# Reading an antibody interface on SdhE

The target is FAD assembly factor SdhE from Alphaproteobacteria, and the binder is an antibody Fv. All complexes here are modelled, and every outcome is a prediction rather than a measurement.

Target: MPESRDQRIRRLIYRSAYTGTRETDKLLGAFAREFLPVMDDAELTAYEDMLDYGDPDIWGWTSGQVELPDDINNSALDRLIAWVRSNPAL

Starting design: VH: QVQLQESGPGLVAPSQSLSITCTVSGFSLSSSIVNWVRQPPGKGLEWLGMILPNGRAEYNSALKSRLSISKDNSKSQVFLKMNSLHTDDTARYYCARDNMFVFDYWGQGTTLTVSS VL: DIVLTQSPASLSASVGETVTITCRASGNISWHFAWYQQKQGKSPQLLVYYVSDLADGVPSRFSGSGSGTQYSLKINSLQPEDFGSYYCQHTYDTPFTFGGGTKLEIK

Modelled complex:
């Protein structure tokens, strides 16, 4: 049976909060809880694709330690980076 | 199918260390979170910590200085170690599987008594 | 840490009555909320998850509800096998704290 939207959101939040380092899990968990409930299917797919980059790459890009490569085009990652940069208390 | 079973020493003296083993079957520790919970006699449930699929552990901050959680995926075993035991650590200790933010399967628990 | 304040701490009721147990969170926990039942001398068992979803084998006389910081477990038409202790829990953020428990005794 196809996964419902609510089931998908719960799965992606779980994957965000409990799959990596403590720092990345806290960051992705907070973002996912806030934004996934209001994303449409295309946005959720972009987010799921972003998780497949892996924690070291996501952390490097969001922390500013690594420059985002020109060939990475993912709307969810762009939102995450912007969110992190506008919320320095994170 | 899914089962968890705790085993431990039963009785331990104060200031010594506890080591409890949770043996699991019907699921893989490489893809599942396991939580530890304790219950003092006649009292409520206290979350102690968890072990993530990648081997990282998280702890209740009140007990973090005394706790260590580890696992051996190939043996399907999770280990709880607690140092510097007090009589207040007397409790029944449970392991439970975490399934998407829900503790859906619990072991029978094992009783630890801390007494001189 | 998010604290769950569960009430009442104990409750006596007759078979056939409807009872409600409440759990208040010190912060918003969204849908990261569950109820566990623990019968005397047994391990806790999952009763309700994601606020209102019944675990497998749980009778429909149990229902969970709530949002934000206020949550309830309702037991309609109380049966003798329902006596025991009930615990709420959140899994929003660590530590995954439990409520203090409610001991349900049948008159």

Numbering runs sequentially along each chain. H: and L: mark the binder's heavy and light chains; unprefixed residues are the target's.

Initially, CDR-H3 rests on the helix carrying Arg10, Arg11, Ile13 and Tyr14. CDR-H2 follows the Tyr18–Thr21 loop and forms salt bridges with Arg22 and Asp25. The light chain touches Arg10, Tyr18 and Arg33. Each candidate adds mutations to the working design, the best so far.

## Valine in place of H:Phe101, threonine in place of L:Tyr50

Problem: H:Phe101 packs against Ile13, Tyr14 and Tyr18, and L:Tyr50 against Arg10. Does the candidate or the working design bind more strongly?

Solution: The working design, by a wide predicted margin. The candidate has no reliable pose, perhaps because short, branched side chains cannot cover what the rings did.

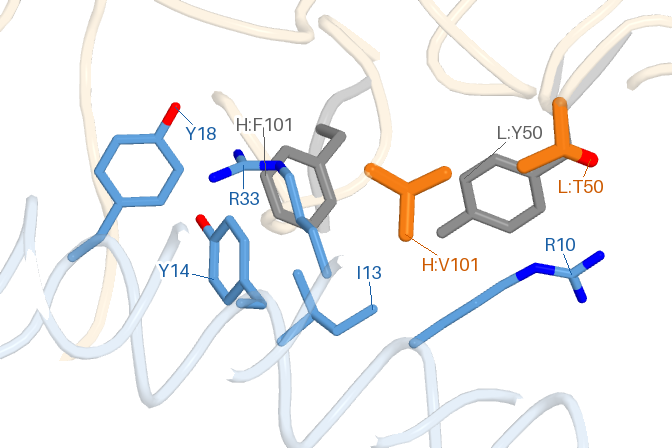
Valine at H:101 and threonine at L:50, overlaid on the earlier pose near Arg10, Ile13, Tyr14 and Tyr18, with old side chains gray, new ones orange and target residues blue. The close-ups each come from a single predicted structure, whose polar contacts are dashed; the discussion ignores those that don't recur across predictions.

## Lysine in place of H:Arg56, threonine in place of H:Asn99, methionine in place of H:Phe101, valine in place of L:Trp31

Problem: H:Arg56 bonds to Gly20 and Asp25, H:Asn99 grazes Tyr14, H:Phe101 meets Ile13, Tyr14 and Tyr18, and L:Trp31 touches Arg10. Do these mutations help or hurt?

Solution: They hurt predicted binding badly, leaving the placement uncertain. Lost aromatic surface may contribute, but no mutation is isolated.

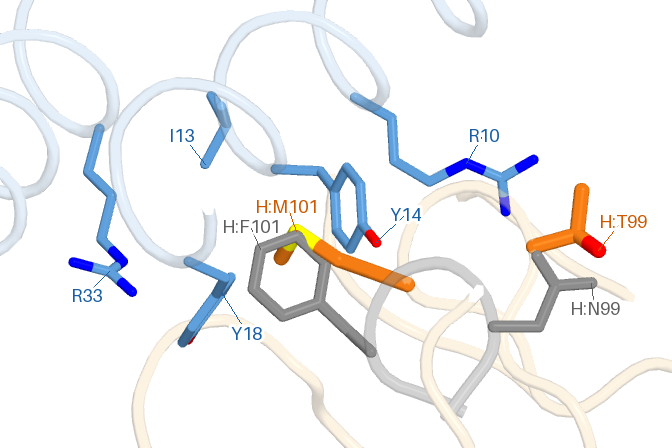
Methionine at H:101 and threonine at H:99, with Ile13, Tyr14 and Tyr18.

## Leucine in place of H:Asn54, lysine in place of H:Arg56, aspartate in place of H:Glu58, leucine in place of L:Tyr50

Problem: H:Asn54 and H:Arg56 hydrogen-bond to Gly20's backbone, H:Glu58 pairs with Arg22, and L:Tyr50 touches Arg10. Would binding differ?

Solution: Yes, it is predicted to be much weaker, with no dependable pose. Lysine and aspartate preserve charge, but perhaps not the necessary reach and geometry.

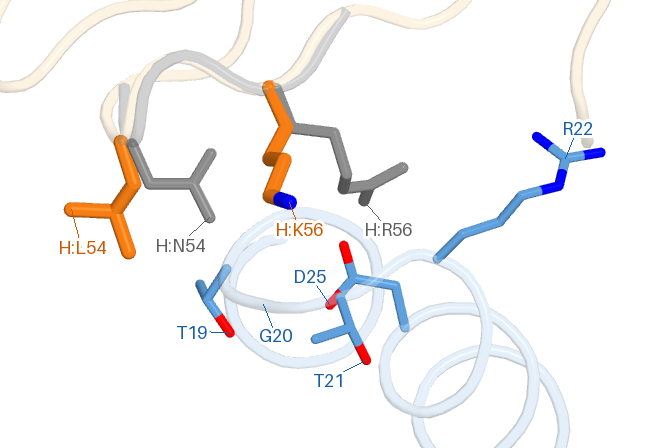
Lysine at H:56 and leucine at H:54, overlaid on the earlier pose near Gly20, Arg22 and Asp25.

## Phenylalanine in place of L:His32

Problem: This CDR-L1 histidine only brushes Ile13 and Arg33. Which version binds more strongly?

Solution: The candidate is predicted stronger and becomes the working design. L:Phe32 packs against Ile13, and L:Asp93 gains a salt bridge to Arg33, though H:Asp98 loses a hydrogen bond to Tyr14. A nonpolar ring probably suits isoleucine better than polar histidine does.

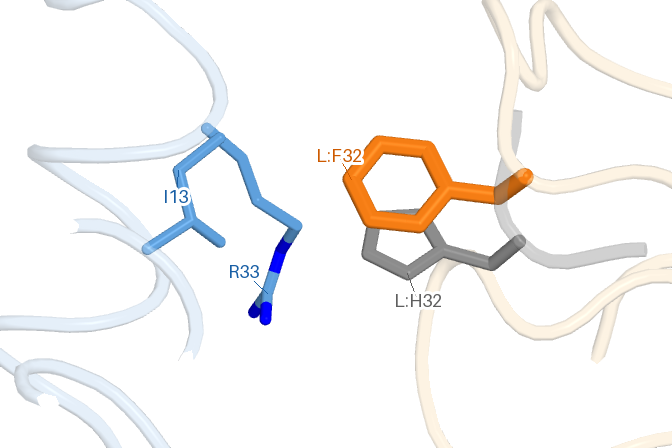
Phenylalanine at L:32, with Ile13 and Arg33.

## Arginine in place of L:Tyr50, tryptophan in place of L:Phe96

Problem: L:Tyr50 lies against Arg10, while L:Phe96 now just skims Tyr18. Does this pair help or hurt?

Solution: It hurts sharply in the prediction, and no convincing complex emerges. The new arginine may repel Arg10, or tryptophan may crowd the interface.

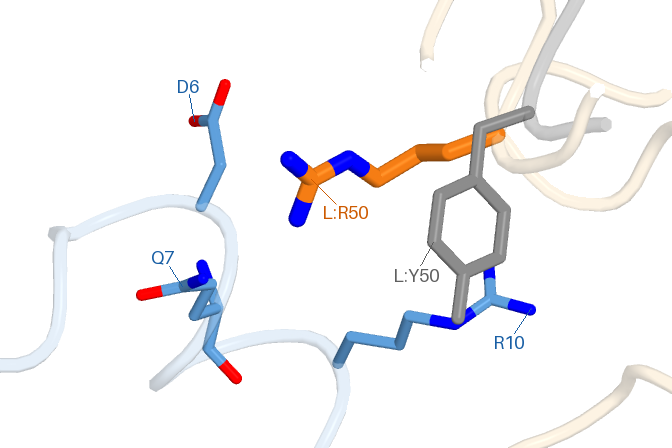
Arginine at L:50, with Asp6, Gln7 and Arg10.

## Isoleucine in place of H:Arg56

Problem: This CDR-H2 arginine bonds to Gly20's backbone and Asp25, while lying against like-charged Arg22. Would binding change?

Solution: Yes, predicted binding is far weaker and the pose uncertain. Isoleucine offers neither a side-chain hydrogen bond nor a salt bridge, which apparently outweighs any relief from repulsion.

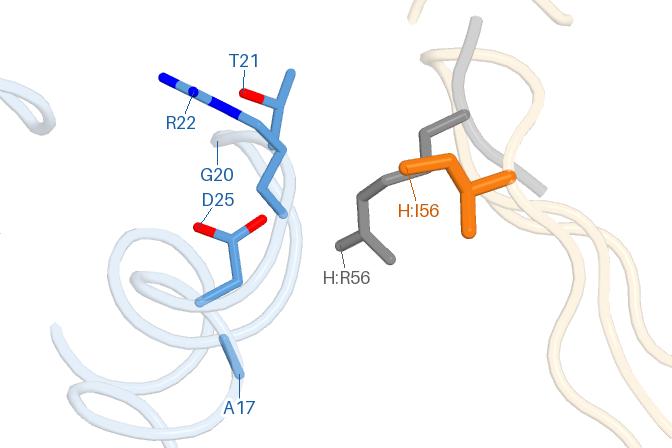
Isoleucine at H:56, with Gly20, Arg22 and Asp25.

## Proline in place of H:Ile33, arginine in place of H:Asn54, phenylalanine in place of L:Tyr50, glutamine in place of L:Asp93

Problem: H:Ile33 touches Tyr14 and Tyr18, H:Asn54 bonds to Gly20, L:Tyr50 meets Arg10, and L:Asp93 pairs with Arg33. Which design ranks higher?

Solution: The working design is predicted far stronger. H:Pro33 keeps only Tyr14, H:Arg54 bonds to Thr19's backbone instead, and H:Arg56 also releases Gly20. L:Phe50 retains Arg10, but neutral L:Gln93 scarcely reaches Arg33. These losses probably add up.

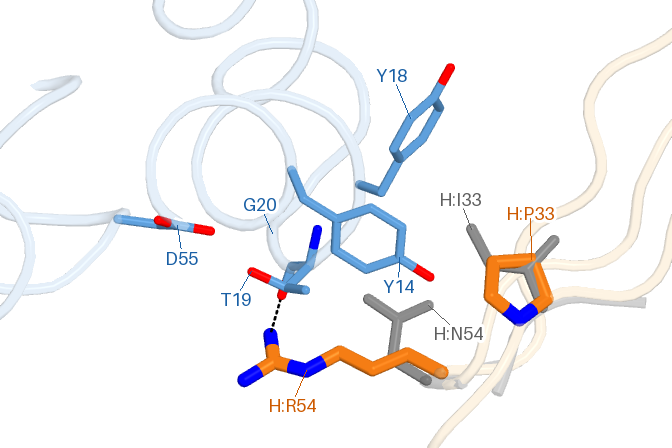
Arginine at H:54 and proline at H:33, with Tyr14, Tyr18, Thr19 and Gly20.

## Leucine in place of L:Phe32

Problem: The ring packs against Ile13. Does leucine help or hurt?

Solution: It hurts predicted binding. Leucine touches Arg10 instead of Ile13, suggesting that this position needs the ring's shape as well as nonpolar character.

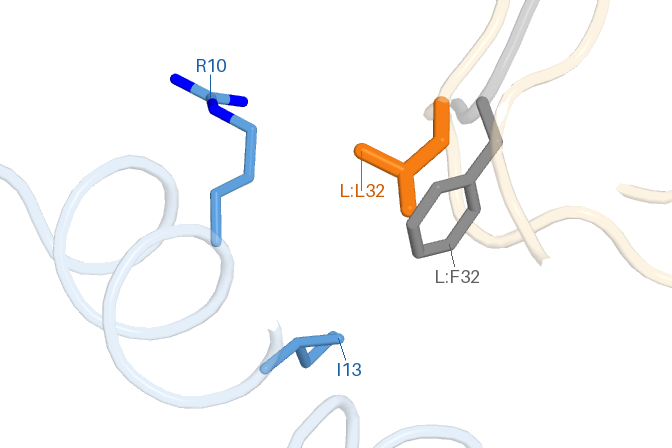
Leucine at L:32, with Arg10 and Ile13.

## Tryptophan in place of H:Phe101

Problem: This CDR-H3 ring sits among Ile13, Tyr14 and Tyr18. Would a larger one alter binding?

Solution: Yes, computed binding is much weaker, without a trustworthy pose. Since candidates with smaller residues here also fare poorly, the site probably fits phenylalanine closely.

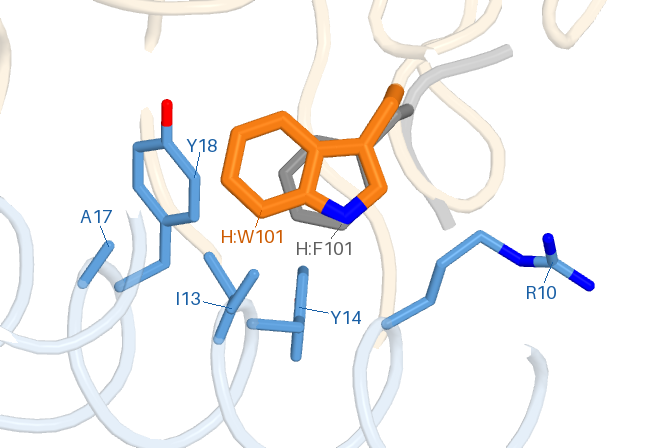
Tryptophan at H:101, with Ile13, Tyr14, Ala17 and Tyr18.

## Proline in place of H:Arg56

Problem: Arginine links Gly20's backbone and Asp25 beside Arg22. Which residue gives stronger binding?

Solution: Arginine, by far, in the prediction. Proline yields no settled pose; like isoleucine it lacks those polar bonds, and it may also distort the loop.

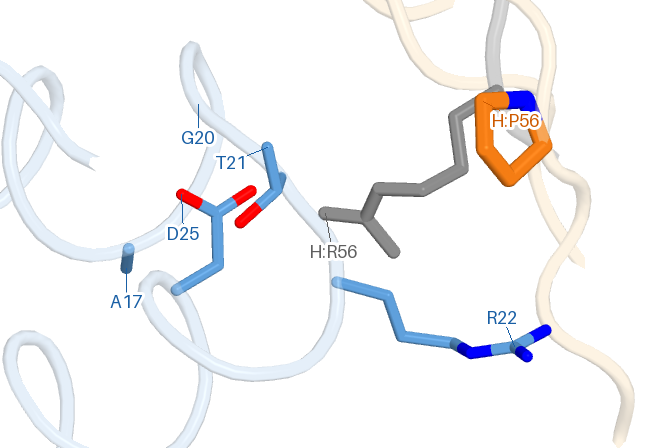
Proline at H:56, with Gly20, Arg22 and Asp25.

## Leucine in place of H:Met50, tryptophan in place of H:Arg56, tyrosine in place of H:Glu58, aspartate in place of L:Tyr50

Problem: H:Met50 touches Tyr18, H:Arg56 and H:Glu58 pair with Asp25 and Arg22 respectively, and L:Tyr50 meets Arg10. Do these mutations help or hurt?

Solution: They hurt modelled binding severely, and the placement is unreliable. Removing the charges behind CDR-H2's salt bridges is a plausible cause.

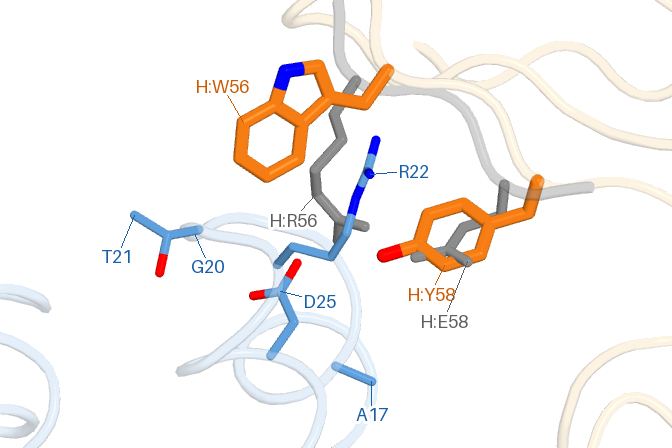
Tryptophan at H:56 and tyrosine at H:58, with Gly20, Arg22 and Asp25.

## Tyrosine in place of H:Pro53, histidine in place of L:Phe32

Problem: H:Pro53 lightly touches Tyr14 and Tyr18, while L:Phe32 packs against Ile13. Would binding differ?

Solution: Yes, it is predicted to weaken. H:Tyr53 bonds to Tyr18's backbone and touches Thr19, and H:Asp98 regains hydrogen bonding to Tyr14. However, L:His32 misses Ile13 and L:Asp93 loses Arg33. Undoing the earlier gain probably costs most, though tyrosine's own effect is unresolved.

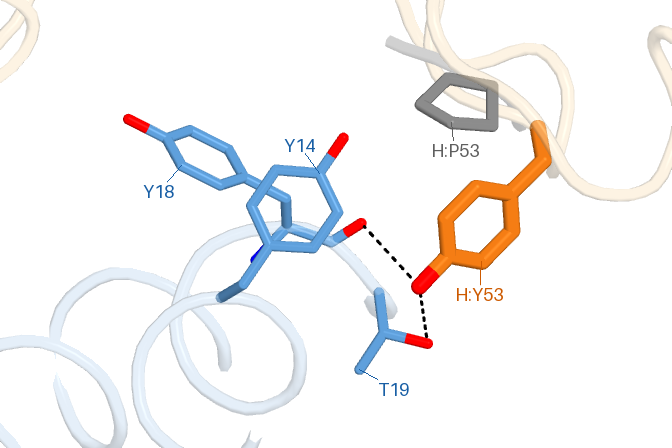
Tyrosine at H:53, with Tyr14, Tyr18 and Thr19.

## Serine in place of H:Asn54, leucine in place of H:Phe101, glycine in place of L:Tyr92, tyrosine in place of L:Phe96

Problem: H:Asn54 bonds to Gly20, H:Phe101 meets Ile13, Tyr14 and Tyr18, L:Tyr92 lies against Arg33, and L:Phe96 skims Tyr18. Which design binds more strongly?

Solution: The working design leads by a large predicted margin. The candidate cannot be placed reliably, possibly because packing is stripped from both the H:101 site and Arg33.

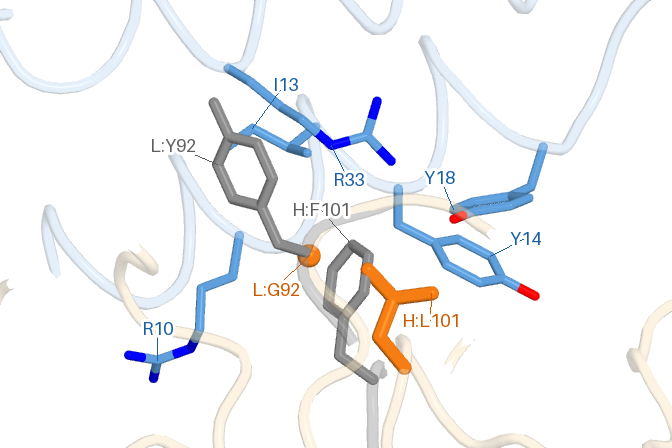
Leucine at H:101 and glycine at L:92, with Ile13, Tyr14, Tyr18 and Arg33.

## Tryptophan in place of H:Phe101, phenylalanine in place of L:Tyr50, glutamine in place of L:Tyr92, glutamate in place of L:Asp93

Problem: H:Phe101 packs among Ile13, Tyr14 and Tyr18, L:Tyr50 touches Arg10, and L:Tyr92 and L:Asp93 engage Arg33. Does this set help or hurt?

Solution: It greatly hurts predicted binding, giving no credible pose. Tryptophan alone does likewise, so little can be inferred about the others.

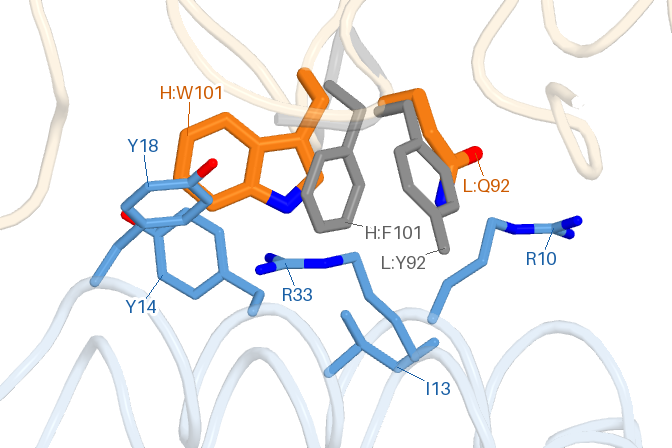
Tryptophan at H:101 and glutamine at L:92, overlaid on the earlier pose near Ile13, Tyr14, Tyr18 and Arg33.

## Glycine in place of L:Ser30, phenylalanine in place of L:Trp31

Problem: L:Ser30 has no persistent target contact, and L:Trp31 now touches Ile9 and Arg10. Would binding change?

Solution: Yes, it is predicted to strengthen, and both mutations enter the working design. L:Phe31 packs against Arg10 and Ile13, while L:Gly30 stays clear of the target. Either ring placement or added loop flexibility could be responsible.

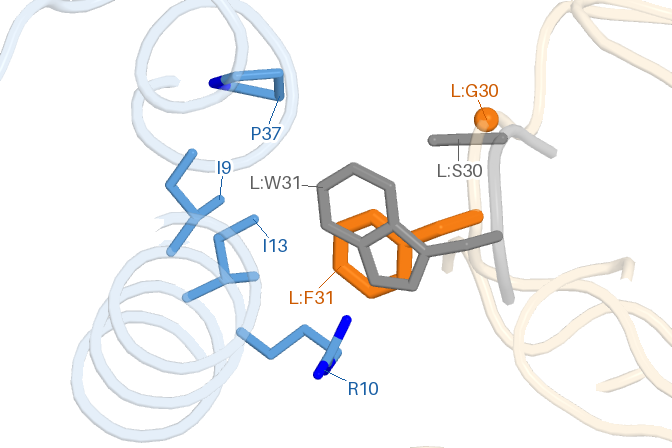
Phenylalanine at L:31 and glycine at L:30, with Ile9, Arg10 and Ile13.

## Glutamate in place of H:Met100, tryptophan in place of L:Phe31, glycine in place of L:Thr94, isoleucine in place of L:Phe96

Problem: H:Met100 touches Arg10, Arg11 and Tyr14, and L:Phe31 meets Arg10 and Ile13. L:Thr94 has no lasting contact, and L:Phe96 skims Tyr18. Which design ranks higher?

Solution: The candidate is predicted stronger and becomes the working design. H:Glu100 packs against Arg11 and Tyr14, and L:Trp31 against Arg10; L:Gly94 and L:Ile96 make no lasting contact. H:Asp98 hydrogen-bonds to Tyr14 again and H:Arg56 touches Thr21, while H:Phe101 loses a contact with Arg10. Glutamate may suit this arginine-rich helix, but no salt bridge appears and no mutation can take sole credit.

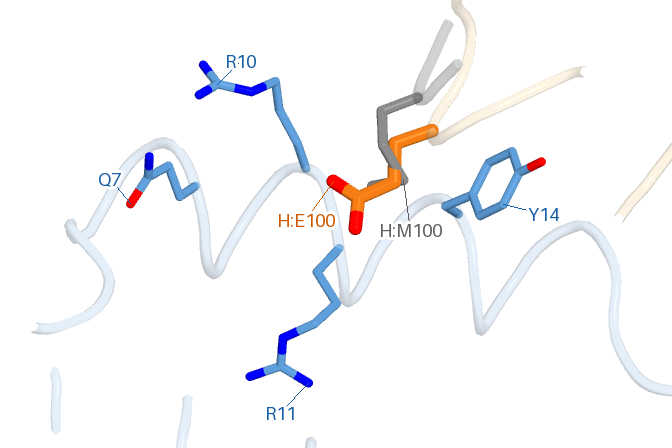
Glutamate at H:100, with Arg10, Arg11 and Tyr14.

## The resulting design

The best design overall is this last candidate: VH: QVQLQESGPGLVAPSQSLSITCTVSGFSLSSSIVNWVRQPPGKGLEWLGMILPNGRAEYNSALKSRLSISKDNSKSQVFLKMNSLHTDDTARYYCARDNEFVFDYWGQGTTLTVSS VL: DIVLTQSPASLSASVGETVTITCRASGNIGWFFAWYQQKQGKSPQLLVYYVSDLADGVPSRFSGSGSGTQYSLKINSLQPEDFGSYYCQHTYDGPITFGGGTKLEIK

It differs from the start by H:Glu100, L:Gly30, L:Phe32, L:Gly94 and L:Ile96. Its interface is modelled with confidence, and its predicted binding is far stronger.

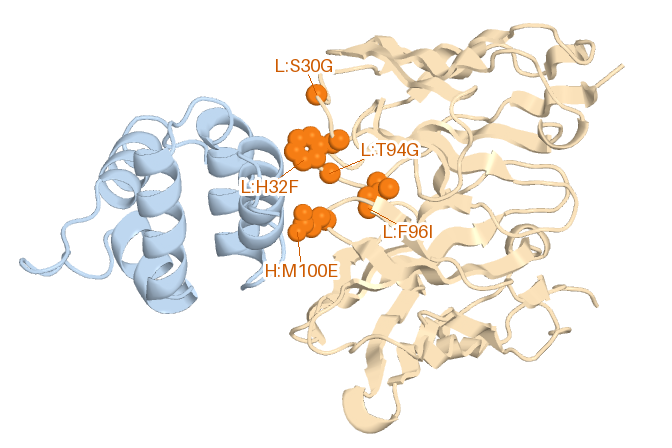
The final complex, with the target pale blue, the binder pale orange and side chains differing from the start as orange spheres.

## What SdhE wants from a binder

The predictions favor phenylalanine at H:101 among Ile13, Tyr14 and Tyr18, phenylalanine at L:32 against Ile13, and arginine at H:56 linking Gly20 and Asp25. Single mutations support each.

Other preferences are less certain. Nonpolar H:Ile33, H:Met50 and H:Leu52 cover Tyr18, while H:Asn54 and H:Asp98 hydrogen-bond to Gly20 and Tyr14. Aromatic rings at L:31 and L:50 meet Arg10, and L:Tyr92 meets Arg33. Acidic H:Glu58 and L:Asp93 pair with Arg22 and Arg33, and H:Glu100 sits beside Arg11.

The models argue against resizing H:Phe101, replacing H:Arg56, or putting histidine or leucine at L:32. Every candidate altering L:Tyr50 also fares poorly, though always alongside other mutations.